The target is a short-chain dehydrogenase/reductase (SDR) from Burkholderiales.

Target sequence: MARYEFVSPFAKKTAILNNVLKSFDLTGRRALVTGSSTGIGFALARGLGGAGARVILNGRNEARLQDAVRMLREEGIEADAVGFDATSPADVSDAIERIETRIGPIDILVNNAGMQRRAPLEDFSHEQWRELMRTNVDSVFLVGKTVARHMIGRGAGKIIMWRTSSAPRFFSRAMRRSS

Starting binder sequence: MKEVVIMAAKDKNGDEWKLIMREDGSVILYNSKEKKIYKEAKNDKDAREVLEKFKEIEEKSDGFNVKEIL

Here is the predicted structure of the unmutated complex.
């Protein structure tokens, strides 16, 4: 039986890169990166694609998602986009099923927790911020468990979790602009 | 093996807590330092209480430290 591997979000960036890229050749593997049309999710998808993986991007903004796919393809990376709302159980279930049946088994999940913003960060109450972070945990769990069921079924896979909860106060203005 | 770690949190004391999905569809909340299961749901559809406990732990972690928020 192939072994499962989990990369803790508390590992340093170097350790995360070492765990993902230790093989140096991900040819024939598929990597789903959630929240990957911009930012750190895009950078991780680009790194996996540079190592040979077929990358599957996810984001809510279709135009940005298609731009991200185009950029990766221009670099010679095999990339696809699958739009779904990670907060919707039905969307997640349908999207993962489509990937697994039409693209192929998800060998690597980068579960990149995103933020859903409803107001500028400086206007968020402490309670609104807490609720946003709790909703992000729900989304990460939903995607993670759905992909994990497929990985358990075939006895192989890697889940990498990117942590987003530690920075909101120090990036209040900057954070409300990009994701 | 027949289980997958799907999420992790680290509490104030440095303990790593894991949400693990097992082959039978159950989900457990596991403390890696104490090597103990703290909560279990028999399947992932009914994992609300397990997930809520995980959220409580994460809210108290250094990564979500309320003390640093002012």
């Amino acid at each position: 039986m192939a072994r499962y591997e989990f990369v803790s979000p508390f590992a340093k960036k170097t350790a995360i890169l070492n765990n993902v890229l230790k093989s140096f050749d991900l040819t024939g593997r598929r990597a789903l990166v959630t929240g990957s049309s911009t930012g750190i999710g895009f950078a991780l998808a680009r790194g996996l694609g540079g190592a040979g993986a077929r990358v599957i991007l996810n984001g809510r903004n279709e135009a940005r998602l298609q731009d991200a796919v185009r950029m990766l393809r221009e670099e010679g990376i095999e990339a696809d986009a699958v739009g779904f709302d990670a907060t919707s159980p039905a969307d997640v279930s349908d999207a993962i099923e489509r990937i697994e049946t039409r693209i192929g088994p998800i060998d690597i999940l980068v579960n990149n927790a995103g933020m859903q913003r409803r107001a500028p960060l400086e206007d968020f109450s402490h309670e609104q911020w807490r609720e946003l972070m709790r909703t992000n945990v729900d989304s990460v769990f939903l995607v993670g468990k759905t992909v994990a069921r497929h990985m358990i079924g075939r006895g192989a896979g890697k889940i990498i979790m990117w942590r987003t909860s530690s920075a909101p106060r120090f990036f209040s203005r900057a954070m409300r602009r990009s994701s | 093996m027949k289980e997958v770690v799907i999420m992790a949190a680290k509490d104030k004391n440095g303990d790593e807590w894991k949400l693990i999905m097992r082959e039978d569809g159950s989900v457990i909340l596991y403390n890696s330092k104490e090597k103990k299961i703290y909560k279990e749901a028999k399947n992932d559809k009914d994992a609300r209480e397990v997930l809520e406990k995980f959220k409580e732990i994460e809210e108290k972690s250094d990564g979500f430290n309320v003390k640093e928020i002012l």

All structures and outcomes here were predicted by computation, and none has been tested experimentally.

## Design 1

V5I/F54H scored far below the starting binder, which remained the incumbent. V5, on the binder's first strand, had only grazed target I159, while F54, on its helix, had rested against target V137. The mutant could not be placed reliably. A more polar histidine may suit that hydrophobic contact poorly, but the two mutations were not separated.

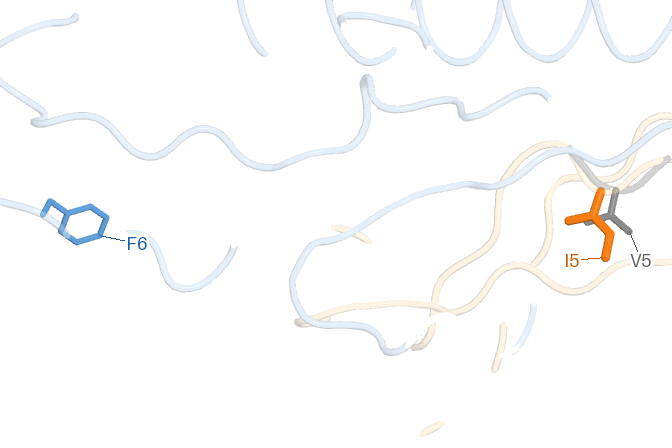
V5I near target F6, with the old side chain in gray, the new one in orange and target residues in blue. The close-ups each come from a single predicted structure, whose polar contacts are dashed; only those that persist from model to model count as bonds in the text.

## Design 2

I6D/K55W fell far below the incumbent, with no dependable binding pose. Binder I6, on the first strand, had lain against target F141, G144 and K145, where aspartate would bring charge to a largely nonpolar contact. On the binder's helix, K55 had leaned on target R134 and V137 and formed a salt bridge with D138, which tryptophan cannot make.

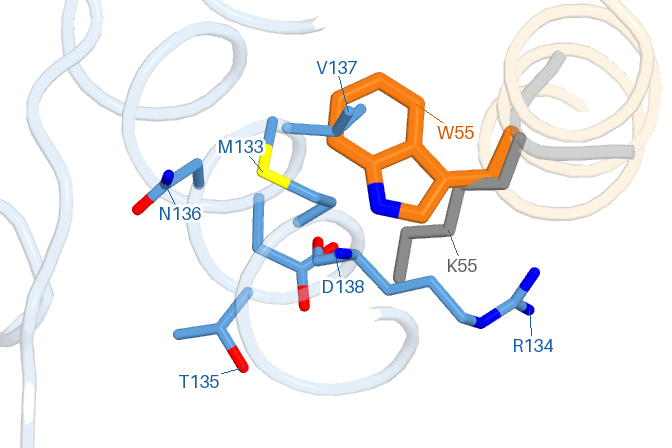
K55W laid onto the incumbent's pose, near target R134, V137 and D138.

## Design 3

With M7W/K55S, the score dropped far below the incumbent's and the pose became uncertain. Binder M7, on the first strand, had nestled among target V137, V140, F141 and M161. A rigid indole may not fit where flexible methionine did. Serine at binder position 55 also gave up the charge and reach needed to pair with target D138.

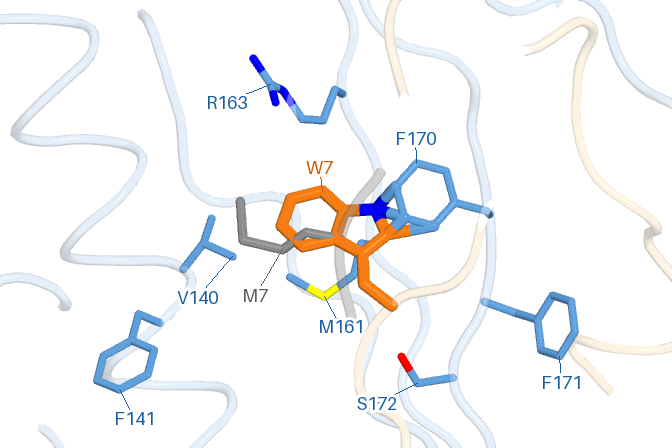
M7W near target V140, F141 and M161.

## Design 4

L51M/F64M also came in far below the incumbent. Both residues belonged to the binder's helix, where L51 had pressed against target F141 and F64 had just brushed R163 and S165. Methionine kept both positions hydrophobic, yet no reliable pose emerged. Side-chain shape may have mattered, though the contacts did not establish a cause.

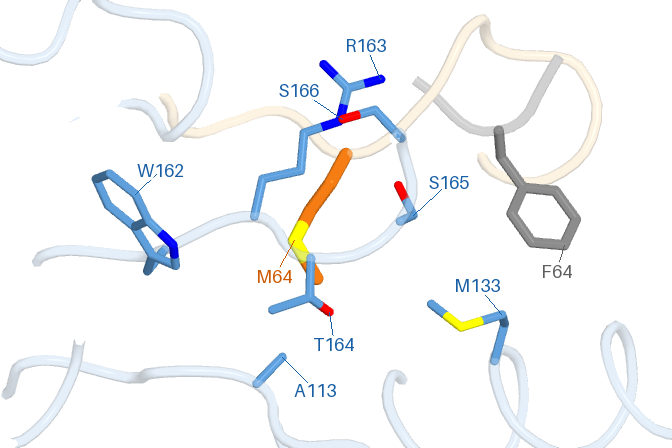
F64M laid onto the incumbent's pose, near target W162, R163 and S165.

## Design 5

V4M/M7F/E16L scored far below the incumbent and left the binder's placement unresolved. V4, on the binder's first strand, had fitted against target A148, I152 and I159, while E16, on the second, had made no lasting target contact. Lengthening V4 or putting a stiff ring in place of M7 could each have disturbed the first strand's hydrophobic fit.

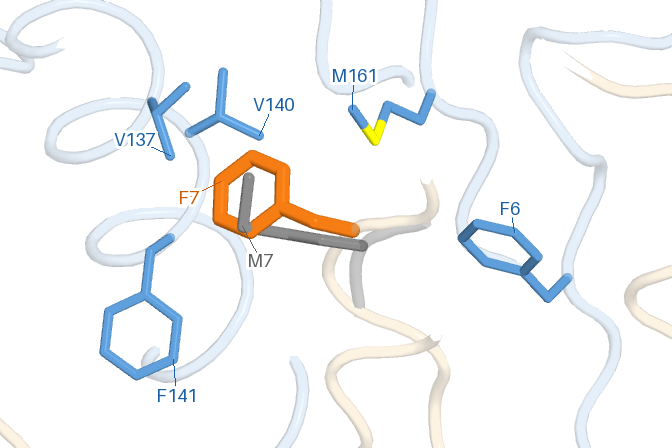
M7F laid onto the incumbent's pose, near target V137, V140, F141 and M161.

## Design 6

E16F/S61P landed far below the incumbent, without a trustworthy pose. Neither binder residue had touched the target consistently, so lost contacts did not explain the result. Proline at position 61 might have distorted the binder's helix, and phenylalanine on its second strand might have left a hydrophobic ring exposed.

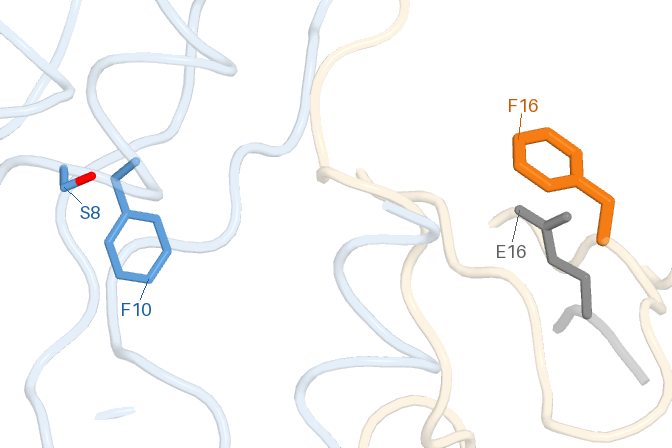
E16F near target S8 and F10.

## Design 7

E3L/A8Y/L70F scored below the incumbent, though less severely than the preceding designs. On the binder's first strand, E3 had no regular target partner and A8 only skimmed target M161. The terminal L70 had no stable contact either. The mutant's pose was unreliable, so there was no evidence that the larger or more hydrophobic side chains found anything to grip.

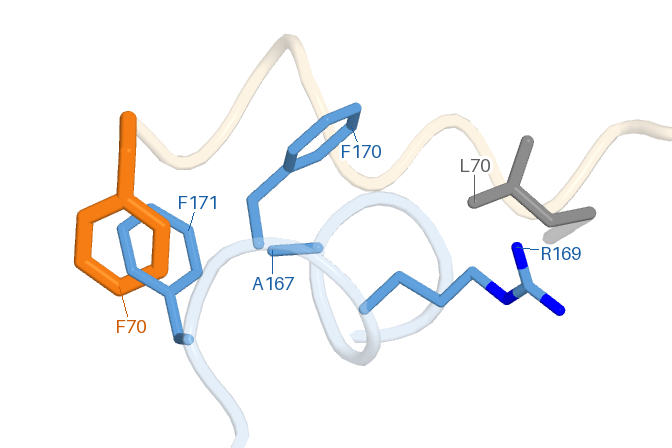
L70F laid onto the incumbent's pose, near target R169, F170 and F171.

## Design 8

I6L/L70N scored above the starting binder and became the incumbent. Binder L6 kept isoleucine's contacts with target F141 and K145 but not G144, while position 70 stayed clear of the target. The pose shifted, bringing binder E58 against target R163 and taking binder F54 off V137. Leucine preserved the nonpolar contact with different branching, and asparagine plausibly suited an exposed terminus, but neither could be credited alone.

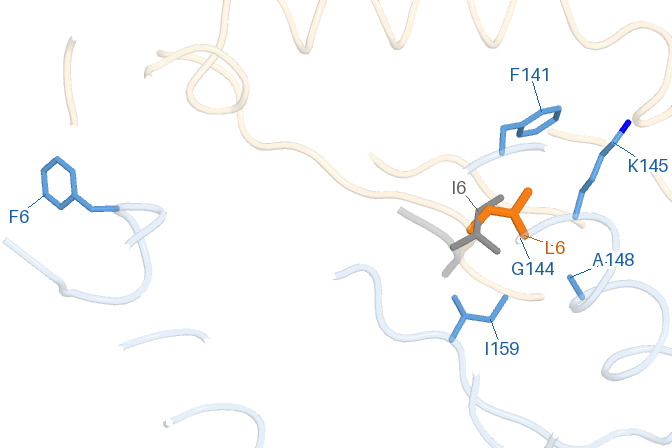
I6L near target F141, G144 and K145.

## Design 9

M7K/E58Q put the design far below the new incumbent, with no credible pose. Lysine is about as long and flexible as methionine, but at binder position 7 it would carry a charge in among target V137, V140, F141 and M161. Glutamine at position 58 also removed the binder helix's salt bridge to target R163. Either could have been costly.

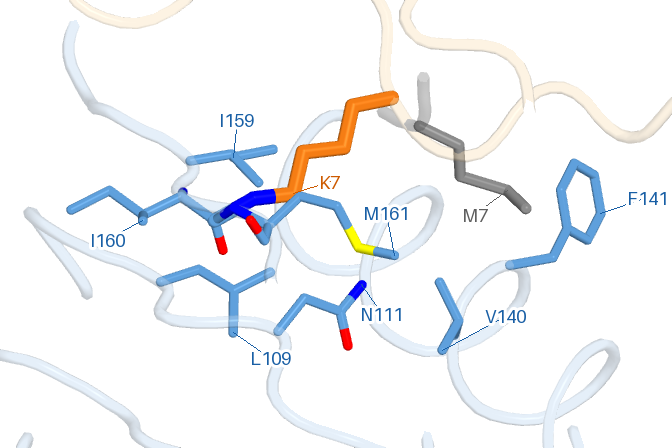
M7K near target V140, F141 and M161.

## Design 10

E23S/N65F/K67A finished far below the incumbent. In a binder loop, S23 grazed target I152 much as glutamate had. On the helix, positions 65 and 67 had been free of lasting contacts, and now F65 met target R163 and A67 met W162. The pose moved, however: binder M1 left target M151 and I152, and binder D44 lost its backbone hydrogen bond to K145. The new contacts apparently did not make up for the displacement.

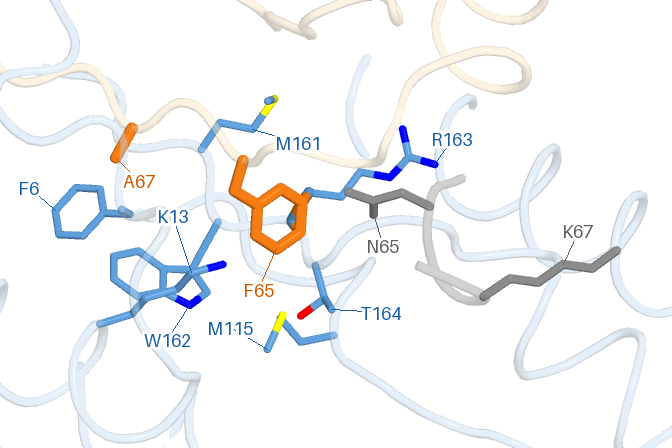
K67A and N65F near target W162 and R163, with the old binder laid onto the new pose.

## Design 11

V27I/F64P/I69F scored above the incumbent and replaced it. On the binder's third strand, the larger I27 sat firmly against target F141, which valine had scarcely reached. Late in the helix, P64 gave up phenylalanine's contact with target W129, and F69 made light new contact with A167 and R169.

The pose shifted so that binder V4 met target Y4, and binder V5 and A8 met target F6, while binder M1 left M151, I152 and G155. Fuller packing around F141 and the added aromatic contacts may explain the gain, although no mutation was isolated.

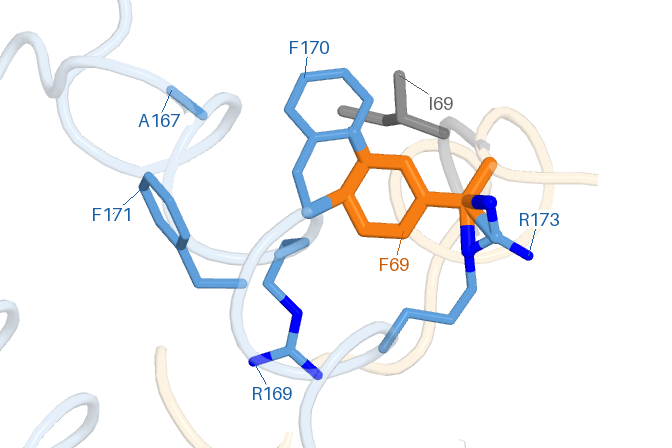
I69F near target A167 and R169, with the old binder laid onto the new pose.

## Design 12

D44S/K55P/E59Q sank far below the incumbent and yielded no reliable pose. D44, in a binder loop, had made a backbone hydrogen bond to target K145 and a salt bridge to R149. On the binder's helix, K55 had paired with target D138 and E59 with R134. The mutations removed all these charge pairs at once, and proline may also have bent the helix.

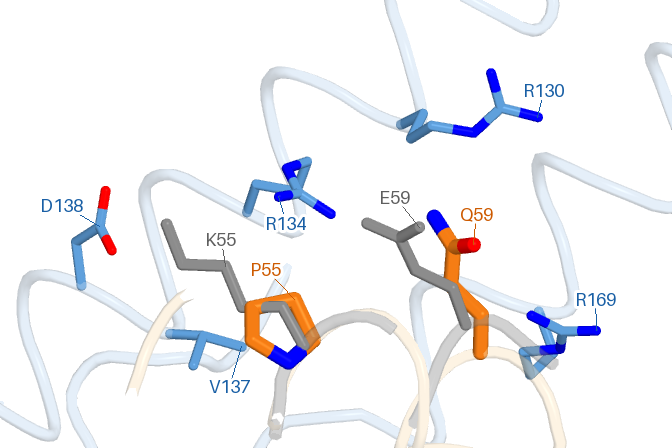
E59Q and K55P laid onto the incumbent's pose, near target R130, R134 and D138.

## Design 13

For V5Y/N65Q, the score was far below the incumbent's. Binder V5 had rested on target F6, whereas tyrosine only brushed I159. Q65 lost asparagine's faint contacts with target R163, S166 and R169. As the pose shifted, binder V4 gained target I159, but binder E16 and E23 lost their hydrogen bonds to target S8 and Y4, respectively. Tyrosine's bulk may have pushed the target's N-terminal segment away.

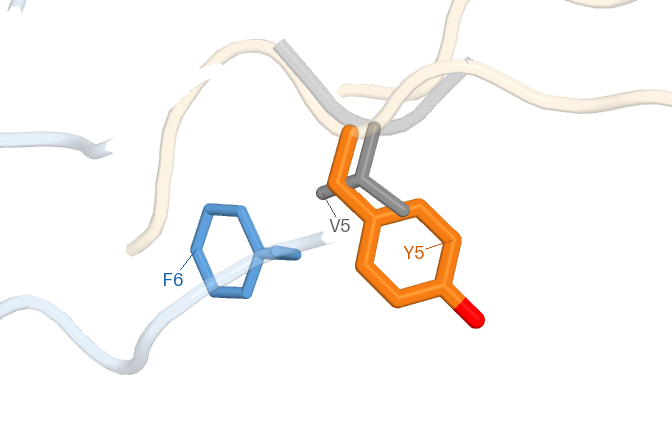
V5Y near target F6.

## Design 14

A8Y/M21W scored far below the incumbent, and its pose could not be trusted. Binder A8 had been tucked against target F6 and F10, while M21, on the second strand, had stretched along target K145, A148, R149 and I152. Both sites were already in contact, so large aromatic rings may have overfilled them.

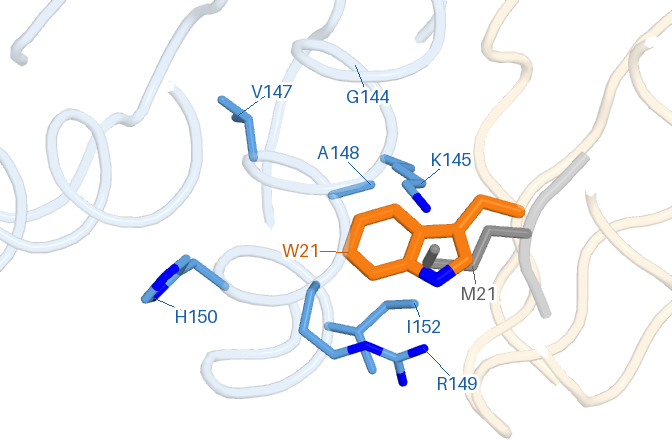
M21W laid onto the incumbent's pose, near target K145, A148, R149 and I152.

## Design 15

L6Y/F69V ended far below the incumbent, again without a dependable pose. Binder L6 had lain against target F141 and K145, and F69 had only glanced off A167 and R169. Tyrosine at this more substantial contact was the likelier cause. Together with I6D, it suggested that position 6 prefers a medium aliphatic side chain, though neither mutation was tried alone.

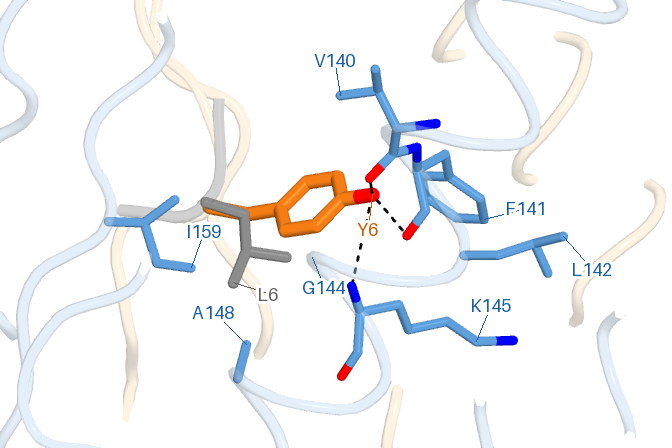
L6Y near target F141, G144 and K145.

## Design 16

A8L/R22K/K55E fell far below the incumbent. Binder L8 lost alanine's contacts with target F6 and F10 and merely grazed M161, while K22, on the second strand, skimmed I152 as arginine had. Binder E55 still lay against target R134 and V137, but a like-charge encounter replaced the salt bridge with D138.

In the shifted pose, binder K10 and E16 left target F10, E16 lost its hydrogen bond to S8, and binder R48 approached the similarly charged R134. New contacts from binder V4 to I159 and L6 to G144 apparently did not compensate. Crowding at position 8 and repulsion at 55 were both plausible causes.

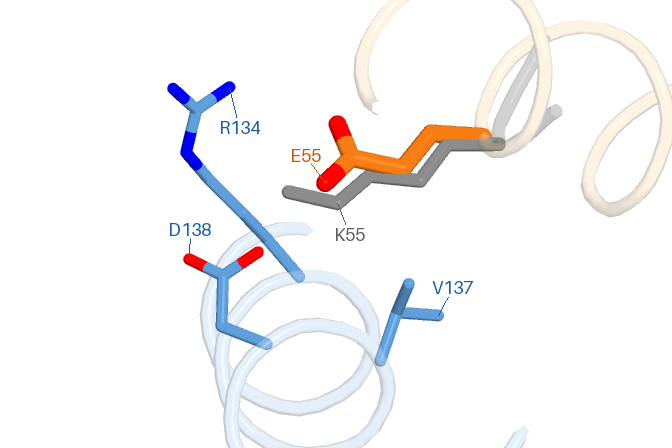
K55E near target R134, V137 and D138.

## Design 17

E23S/K67A scored above the incumbent and was kept. Binder E23 had formed a salt bridge with target R3, hydrogen-bonded to Y4 and rested on Y4 and I152, whereas serine only brushed I152. Position 67 made no lasting contact before or after, and binder L19 lost touch with target F141. These contacts did not explain the gain.

Both mutations had appeared in design 10 alongside N65F. That cast suspicion on N65F, although the incumbent had changed in between.

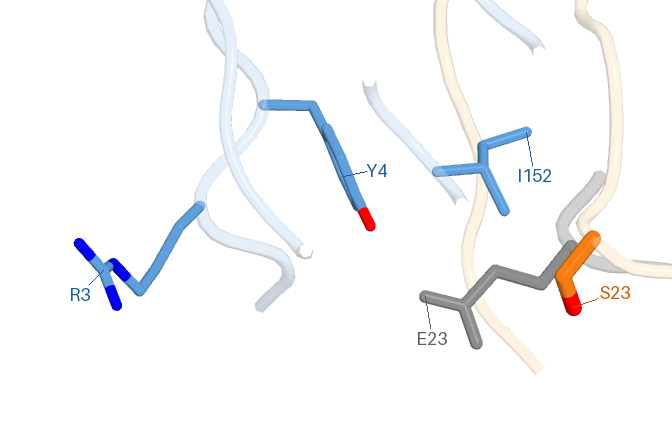
E23S near target R3, Y4 and I152.

## The resulting binder

Design 17 was the best overall, carrying I6L/E23S/V27I/F64P/K67A/I69F/L70N. It scored far above the starting binder, and its interface was predicted with confidence.

Final binder sequence: MKEVVLMAAKDKNGDEWKLIMRSDGSIILYNSKEKKIYKEAKNDKDAREVLEKFKEIEEKSDGPNVAEFN

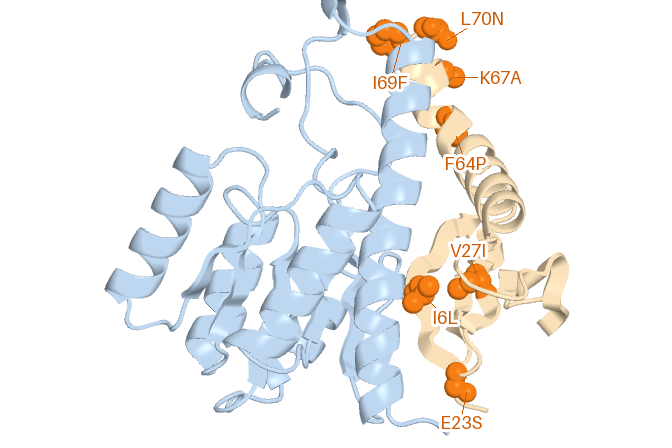
The final complex, with the target in pale blue, the binder in pale orange and side chains that differ from the start as orange spheres.

## What the target wants

The predictions favored a hydrophobic core around target F141, supplied by binder L6, M7, I27, A47 and L51. Flexible, uncharged M7 also reached target V137, V140 and M161, with binder F54 helping to cover V137. Binder V4 and M21 extended this aliphatic surface over target A148 and I152.

Small side chains were favored beside the target's N-terminal aromatics, with binder V4 against Y4, V5 against F6, and A8 against F6 and F10. Binder K2 and K10 added contacts to Y4 and F10, and binder E16 hydrogen-bonded to target S8.

Around the core, the predictions favored complementary charges: binder D44 with target R149, binder E52 with R134, binder E59 with R130 and R134, and binder K55 with D138. Every design that replaced K55 scored far below its incumbent, even though that lysine lay close to R134.

The results argued against charged or aromatic residues at binder positions 6 and 7, extra bulk at 5, 8 and 21, and removal of these salt bridges. Since every design combined mutations, these preferences remain inferences about predicted binding.